An acidic surface with a hydrophobic patch poses a double problem: a binder must cover the nonpolar side chains while accommodating the carboxylates around them. This site on bacterial 6,7-dimethyl-8-ribityllumazine synthase sets leucines among glutamates along a helix, beside a strand that offers hydrogen bonds.

Target sequence: MSHALKCKINSSWKIGVVTSRFNDEITTKLLEGALNKLTELGMTTEQILSVSVPGAYEIPLAAKWLLEKECAGIIALGAVIRGETSHYDYVCSAVERGCTTLQLEYGSPVVFGVLTTDNESQAINRIGGLHGHKGEDAAAILIEMLNLKESLTTPKTKEKKGDRLQNNHNEFIS

The starting design is a helical minibinder of 75 residues: MSGYDLPNMSEAEVEALARRVKRERRRARSYREYDYYHNLLVYLRVVLKAMRAGDRDVERRARRAARRVVERHRQ

The two are predicted to dock like this:
Amino acid sequence: MSHALKCKINSSWKIGVVTSRFNDEITTKLLEGALNKLTELGMTTEQILSVSVPGAYEIPLAAKWLLEKECAGIIALGAVIRGETSHYDYVCSAVERGCTTLQLEYGSPVVFGVLTTDNESQAINRIGGLHGHKGEDAAAILIEMLNLKESLTTPKTKEKKGDRLQNNHNEFIS
Amino acid sequence: MSGYDLPNMSEAEVEALARRVKRERRRARSYREYDYYHNLLVYLRVVLKAMRAGDRDVERRARRAARRVVERHRQ
Repeated sequence: MSHALKCKINSSWKIGVVTSRFNDEITTKLLEGALNKLTELGMTTEQILSVSVPGAYEIPLAAKWLLEKECAGIIALGAVIRGETSHYDYVCSAVERGCTTLQLEYGSPVVFGVLTTDNESQAINRIGGLHGHKGEDAAAILIEMLNLKESLTTPKTKEKKGDRLQNNHNEFIS
Repeated sequence: MSGYDLPNMSEAEVEALARRVKRERRRARSYREYDYYHNLLVYLRVVLKAMRAGDRDVERRARRAARRVVERHRQ
């Protein structure tokens, strides 16, 4: 069975991107990766509401406001590095709980693209270094979750005879 | 921002514009102005990345995106 999933962009989607300004060199690169991936996938600027907030703690409230403006989903981008705030655990917990709560409250993906690392070097490795790109991954996850939601909430039509001849074998093996 | 020819700018011209936009972001006095320069800067960086990777399709789309950010701000 193929594990490659084809993602579609629905032209009616509006998505929100919330980026914190604290650690702005890192968070600007997170946004760069997210917008690069969305552009690669074919999403237009008219579909994207991109805003910034002072720090990661403010992300959940801005995400809520964007969901209230009927965004279909949110990408949350930020960087919280241990030792830069005396409240590292508090901020990380607040952001994680806020994003999780919003997902369940609105039934919409709020993708957690917030770096929570022990040092700056670890964060840099997650924005195009040895460990991939968190911003690109967050955008890809958002699109996949939106496709999943549509597949689960769109009424199915009656199955037709021709559909049973669909070839779905081991076309793509990892 | 004046009338930049984003579809036709060279790599060097896009780099120069990105540096200027970054300076303007630092000087922004309102959230609307900050977010304008911020989004424009990021799309210009996507253009540069696509040019360096030889990805003509992403480059074209990102140039269009940057232009639309400018156009929307002027409204």

None of these binders has been made or tested, so all structures and effects on binding are computed. Each variant is built on the running best, initially the starting design. Target residues are labelled as such, and all others belong to the binder.

## Variant 1: R68L

What does R68L, in helix 3, do to binding?

Prediction: Predicted affinity is about the same, and the edit is not kept. R68 forms a salt bridge with target E46, whereas leucine rests against target T45. R64 now pairs with target E46, which may offset the loss.

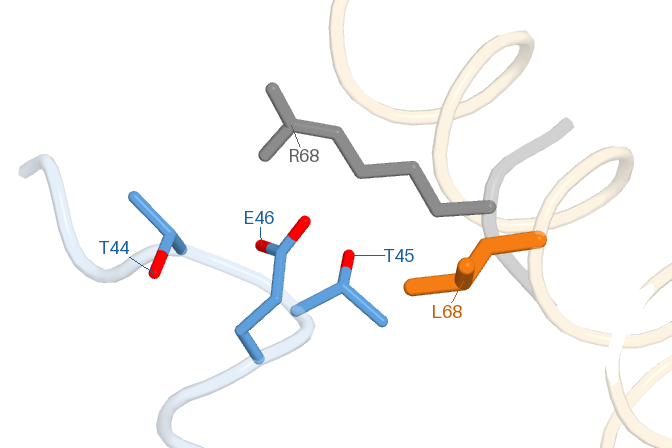
R68L near target T44, T45 and E46, with the old side chain gray, the new one orange and target residues blue. These views use one predicted model apiece and draw its polar contacts as dashes; a bond that most other predictions lack is treated as absent in the text.

## Variant 2: R25S

How does the design respond to R25S, in helix 1?

Prediction: The edit is predicted to weaken binding and is dropped. R25 donates a hydrogen bond to target T28. Serine may be too short to reach it, though the variant cannot be placed reliably on the target.

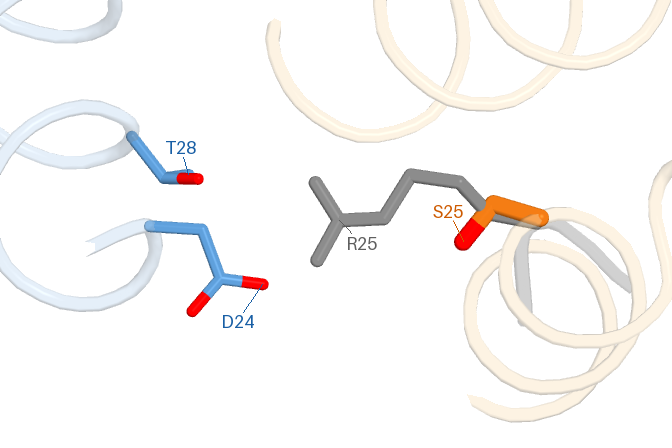
R25S beside target D24 and T28.

## Variant 3: K49A

What follows from K49A, in helix 2?

Prediction: This variant is expected to be a weaker binder, so lysine stays. K49 forms a salt bridge with target E136. The new pose is uncertain, but alanine has no charge to offer, which probably explains the cost.

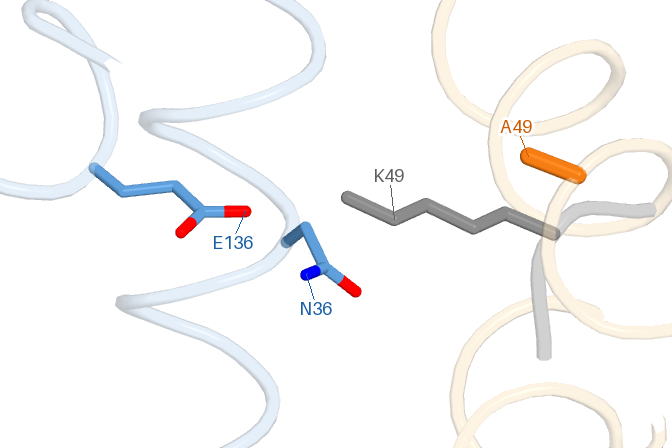
K49A with target N36 and E136.

## Variant 4: R25D

How does a second substitution at position 25, R25D, fare?

Prediction: Predicted affinity decreases sharply, and arginine stays. No dependable pose emerges. Like serine, aspartate probably loses the hydrogen bond to target T28, and its negative charge near target D24 may account for the larger penalty.

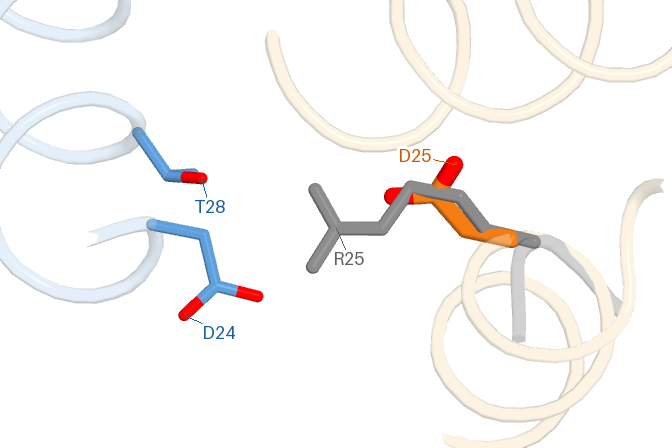
R25D, overlaid on the earlier design's pose, near target D24 and T28.

## Variant 5: Y34Q, R61I, R72K

What happens when Y34Q in helix 2 joins R61I and R72K in helix 3?

Prediction: Together they are predicted to weaken binding, and none is kept. In the running best, Y34 lies against target R21, R61 hydrogen-bonds to the backbone of target T39 and E40, and R72 grazes target T45 and E46. An isoleucine side chain cannot make those hydrogen bonds, but with three edits and an uncertain pose, the cause stays open.

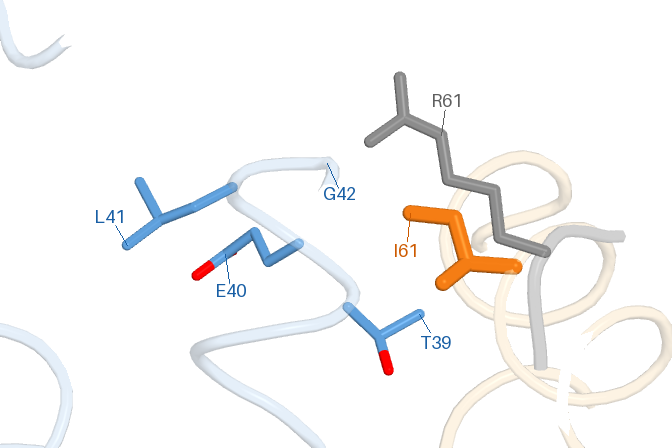
R61I, overlaid on the earlier design's pose, beside target T39, E40, L41 and G42.

## Variant 6: K22M, R61Q, A65I

What is the effect of K22M in helix 1 with R61Q and A65I in helix 3?

Prediction: The variant is expected to be a much weaker binder and is set aside. Methionine cannot keep the salt bridge from K22 to target E25, glutamine may fall short of the target backbone that R61 reaches, and isoleucine adds bulk near target T45. Any of these could contribute, and the new contacts are unresolved.

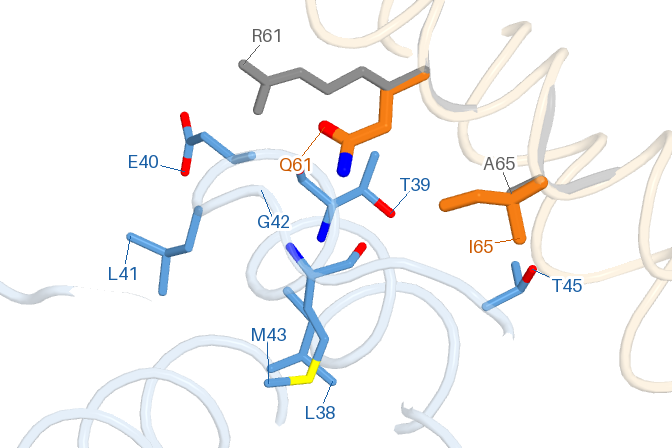
R61Q and A65I, overlaid on the earlier design's pose, near target T39, E40 and T45.

## Variant 7: V42I, R45Y

How do V42I and R45Y, a turn apart in helix 2, act together?

Prediction: Predicted affinity decreases greatly, so the pair is dropped. V42 nestles among target L31, E32 and L35, while R45 lies along target E32. The new shapes may fit this helix poorly, but there is no reliable pose to check, and neither edit is isolated.

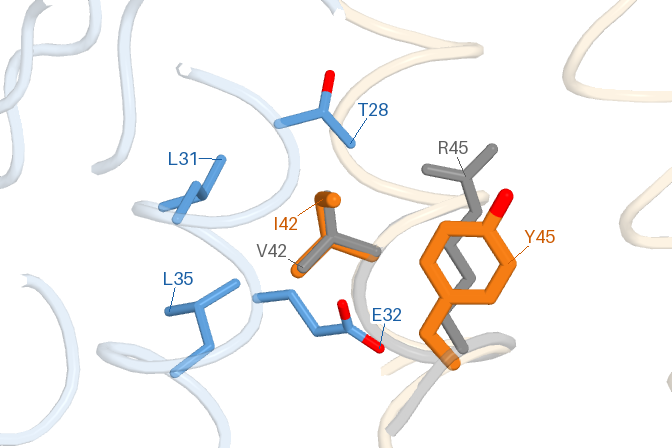
V42I and R45Y facing target T28, L31, E32 and L35.

## Variant 8: Y31S, D35L

What comes of Y31S and D35L, early in helix 2?

Prediction: The pair is predicted to weaken binding substantially and is not kept. Y31 only brushes target R21, whereas D35 hydrogen-bonds to both the backbone and the side chain of target S52. Leucine can replace neither bond, a plausible cause, although the pose is uncertain and Y31S may contribute.

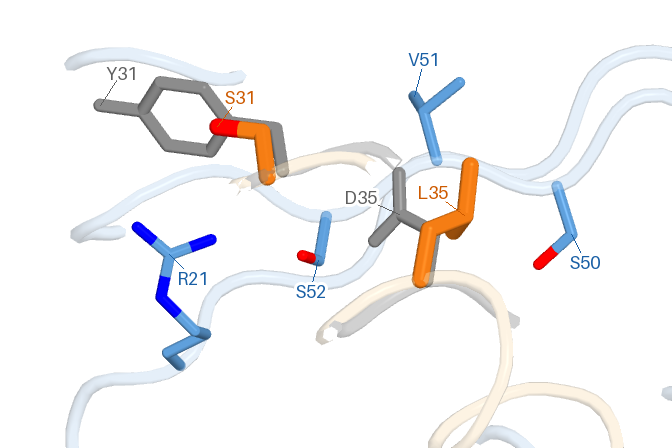
D35L and Y31S with target R21, S50, V51 and S52.

## Variant 9: Y43E

Where does Y43E, in helix 2, leave the design?

Prediction: It is expected to be a far weaker binder, and tyrosine stays. Y43 sits against target L35. The variant has no trustworthy pose, but trading an aromatic ring for a carboxylate probably sacrifices hydrophobic packing and adds repulsion from the acidic surface.

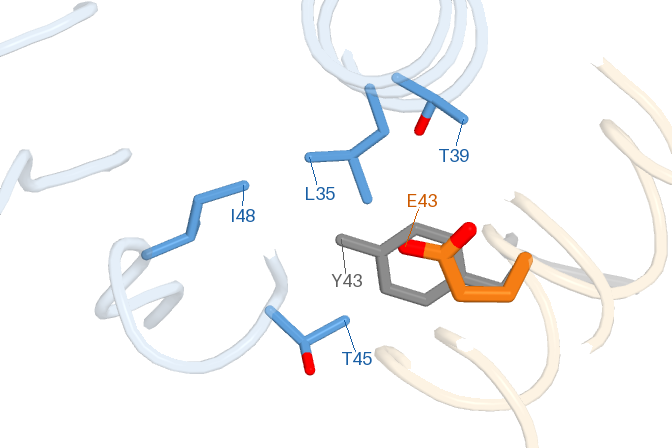
Y43E, overlaid on the earlier design's pose, near target L35, T39, T45 and I48.

## Variant 10: Y31N

What does Y31N, in helix 2, do on its own?

Prediction: Predicted affinity increases greatly, and this variant becomes the running best. Tyrosine and asparagine both make only glancing contact with target R21, so the contacts do not explain the gain.

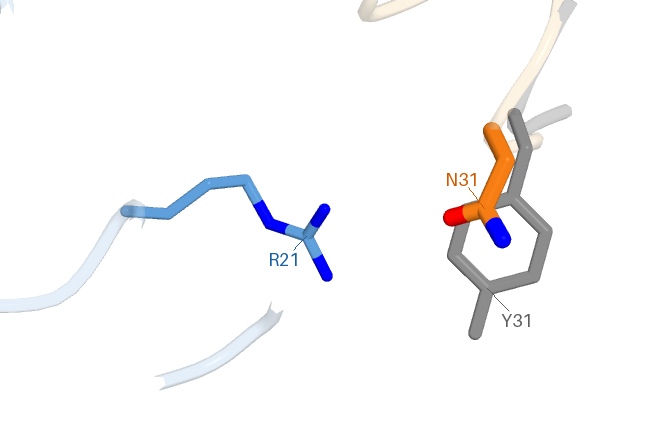
Y31N beside target R21.

## Variant 11: D35I, R68Q

How does the new running best take D35I in helix 2 and R68Q in helix 3?

Prediction: These edits are predicted to weaken binding severely and are dropped. They remove the carboxylate that hydrogen-bonds to target S52 and the charge that pairs with target E46, and the resulting pose is uncertain. Since R68L was tolerated, suspicion falls mainly on D35I, though it is not tested alone.

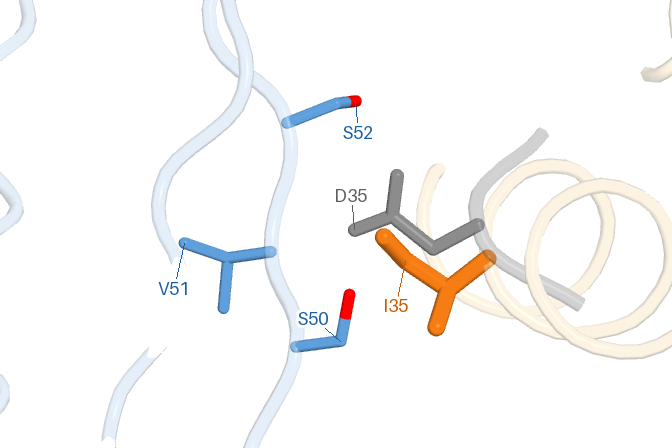
D35I against target S50, V51 and S52.

## Variant 12: R25T, R45H, V46S

What results from R25T in helix 1 with R45H and V46S in helix 2?

Prediction: Predicted affinity decreases, and the running best stands. H45 and S46 replace packing with hydrogen bonds to target E32 and N36, respectively, while T25 loses hold of target T28. H38 trades contact with target L31 for a hydrogen bond to target T28, and the K22 and K49 salt bridges disappear. The new bonds apparently fail to repay these losses.

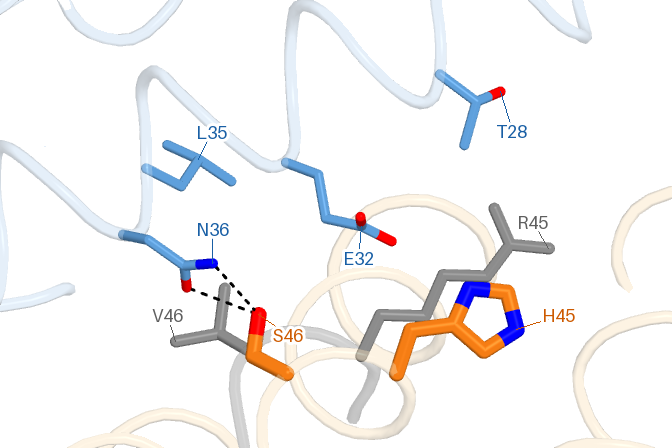
V46S and R45H with target T28, E32, L35 and N36.

## Variant 13: R45Y, D57L

What if R45Y in helix 2 is paired with D57L in helix 3?

Prediction: The variant is expected to be a stronger binder, and both edits carry forward. Y45 keeps the contact with target E32 and also covers target T28. Position 57 has no lasting target contact before or after, but D55 no longer sits close to the like-charged target E40. Broader packing or reduced repulsion could each help, so neither edit takes sole credit.

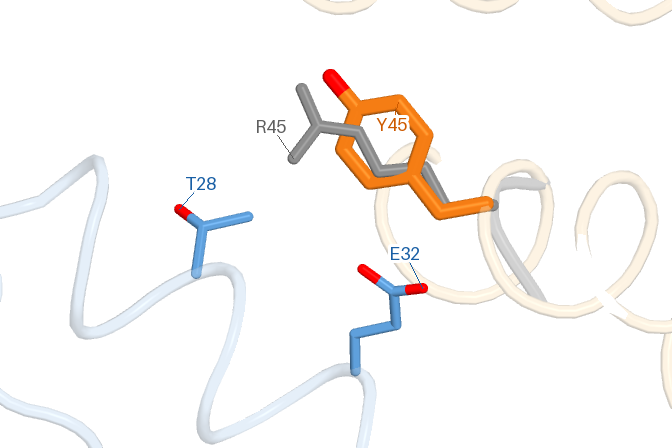
R45Y beside target T28 and E32.

## Variant 14: N31S, V42I, R72L

How do N31S and V42I in helix 2 combine with R72L in helix 3?

Prediction: The combination is predicted to weaken binding and is set aside. S31 still just skims target R21, I42 adds target T28 to valine's contacts, and L72 loses a hydrogen bond to the backbone of target T45. Both variants containing V42I fare poorly, hinting that valine fits better without isolating the effect.

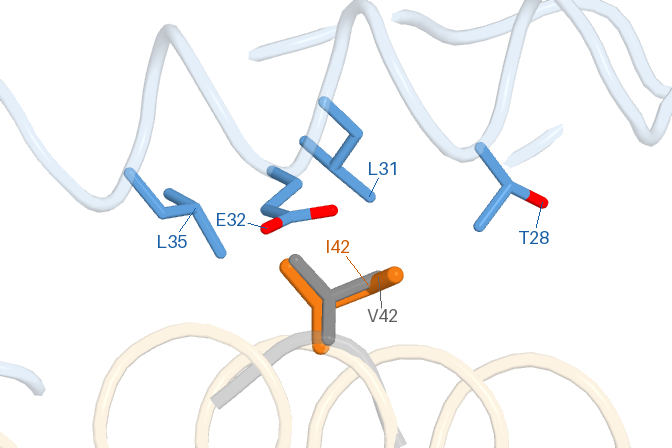
V42I among target T28, L31, E32 and L35.

## Variant 15: A62H

What does A62H, in helix 3, bring?

Prediction: Predicted affinity decreases steeply, so alanine stays. A62 scarcely meets target T39, whereas histidine presses against target N36 and T39 and hydrogen-bonds to the former. R25 gains a salt bridge to target D24, but K49 loses its own to target E136, and Y45 and V58 lose packing against target E32 and E40. The larger side chain seems to shift the interface unfavorably.

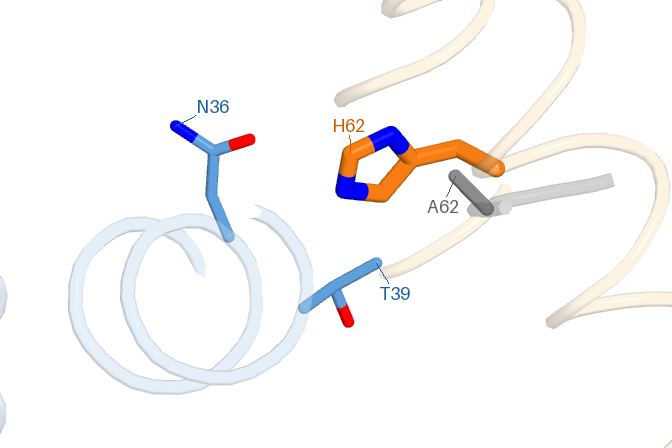
A62H next to target N36 and T39.

## Variant 16: L6Y, H38Q, H73Y

What is the combined effect of L6Y in a loop, H38Q in helix 2 and H73Y in helix 3?

Prediction: The edits are predicted to strengthen binding, and all three join the running best. H38 touches target T28 and L31, while Q38 keeps only the latter contact. Positions 6 and 73 have no persistent target contact in either design. The contacts offer no clear reason for the gain.

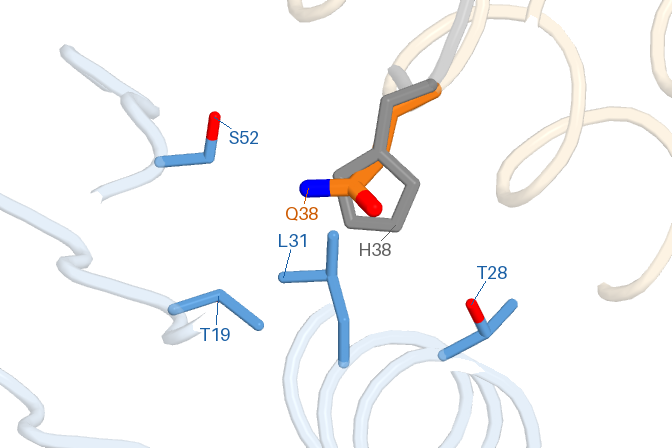
H38Q with target T19, T28, L31 and S52.

## Variant 17: R68M, R72N

How do R68M and R72N, both in helix 3, affect binding?

Prediction: Predicted affinity is essentially unchanged, and the running best stands. M68 exchanges the salt bridge with target E46 for packing against target T45, and N72 gives up arginine's contacts with both. As with R68L, R64 pairs with target E46 and may compensate.

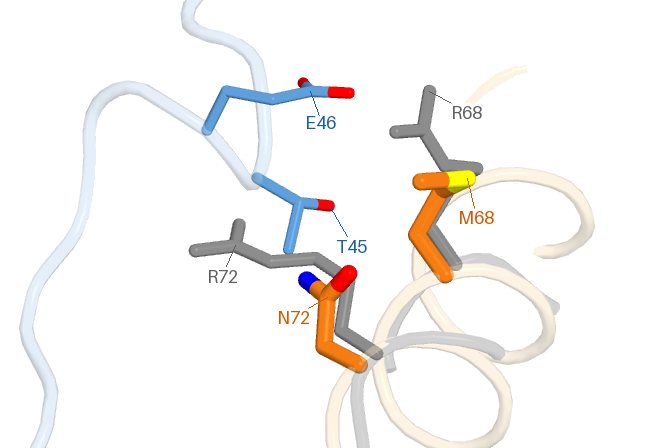
R68M and R72N near target T45 and E46.

## The overall best

Variant 16 is the overall best and is expected to be a much stronger binder than the start. It carries L6Y, Y31N, H38Q, R45Y, D57L and H73Y.

Final sequence: MSGYDYPNMSEAEVEALARRVKRERRRARSNREYDYYQNLLVYLYVVLKAMRAGDRLVERRARRAARRVVERYRQ

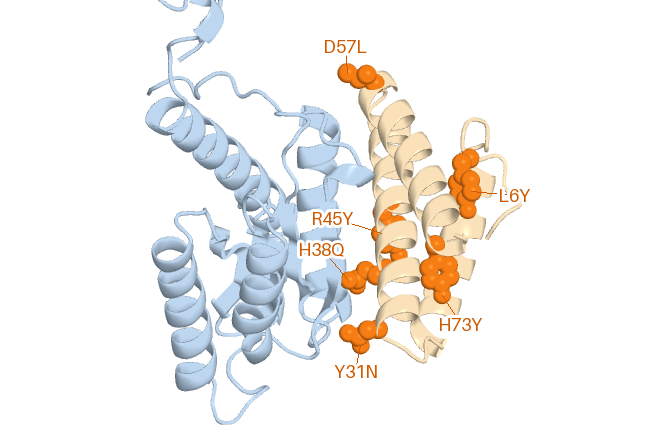
The final complex, with the target pale blue, the binder pale orange and side chains that differ from the start as orange spheres.

## What this target wants

The predictions favor a helix 2 that combines packing with hydrogen bonding. V42, Y43, Y45 and V46 cover the target helix around its L31 and L35, Y34 lies against target R21, and the short polar D35 and N39 bond to target S52 and S50. Asparagine is favored over tyrosine at position 31 for unclear reasons, while Q38 and Y45 are supported only in combination with other edits.

Around this core, the predictions favor long basic side chains, most clearly R25 for target T28 and K49 for target E136. The evidence for K22 and R61 comes from combined edits. R68 and R72 appear replaceable when R64 can take over at target E46.

The predictions argue against acidic residues at positions 25 and 43 and the bulk of histidine at 62, and less conclusively against hydrophobic residues at 35 and isoleucine at 42. A new hydrogen bond does not ensure higher predicted affinity when packing and salt bridges are lost elsewhere.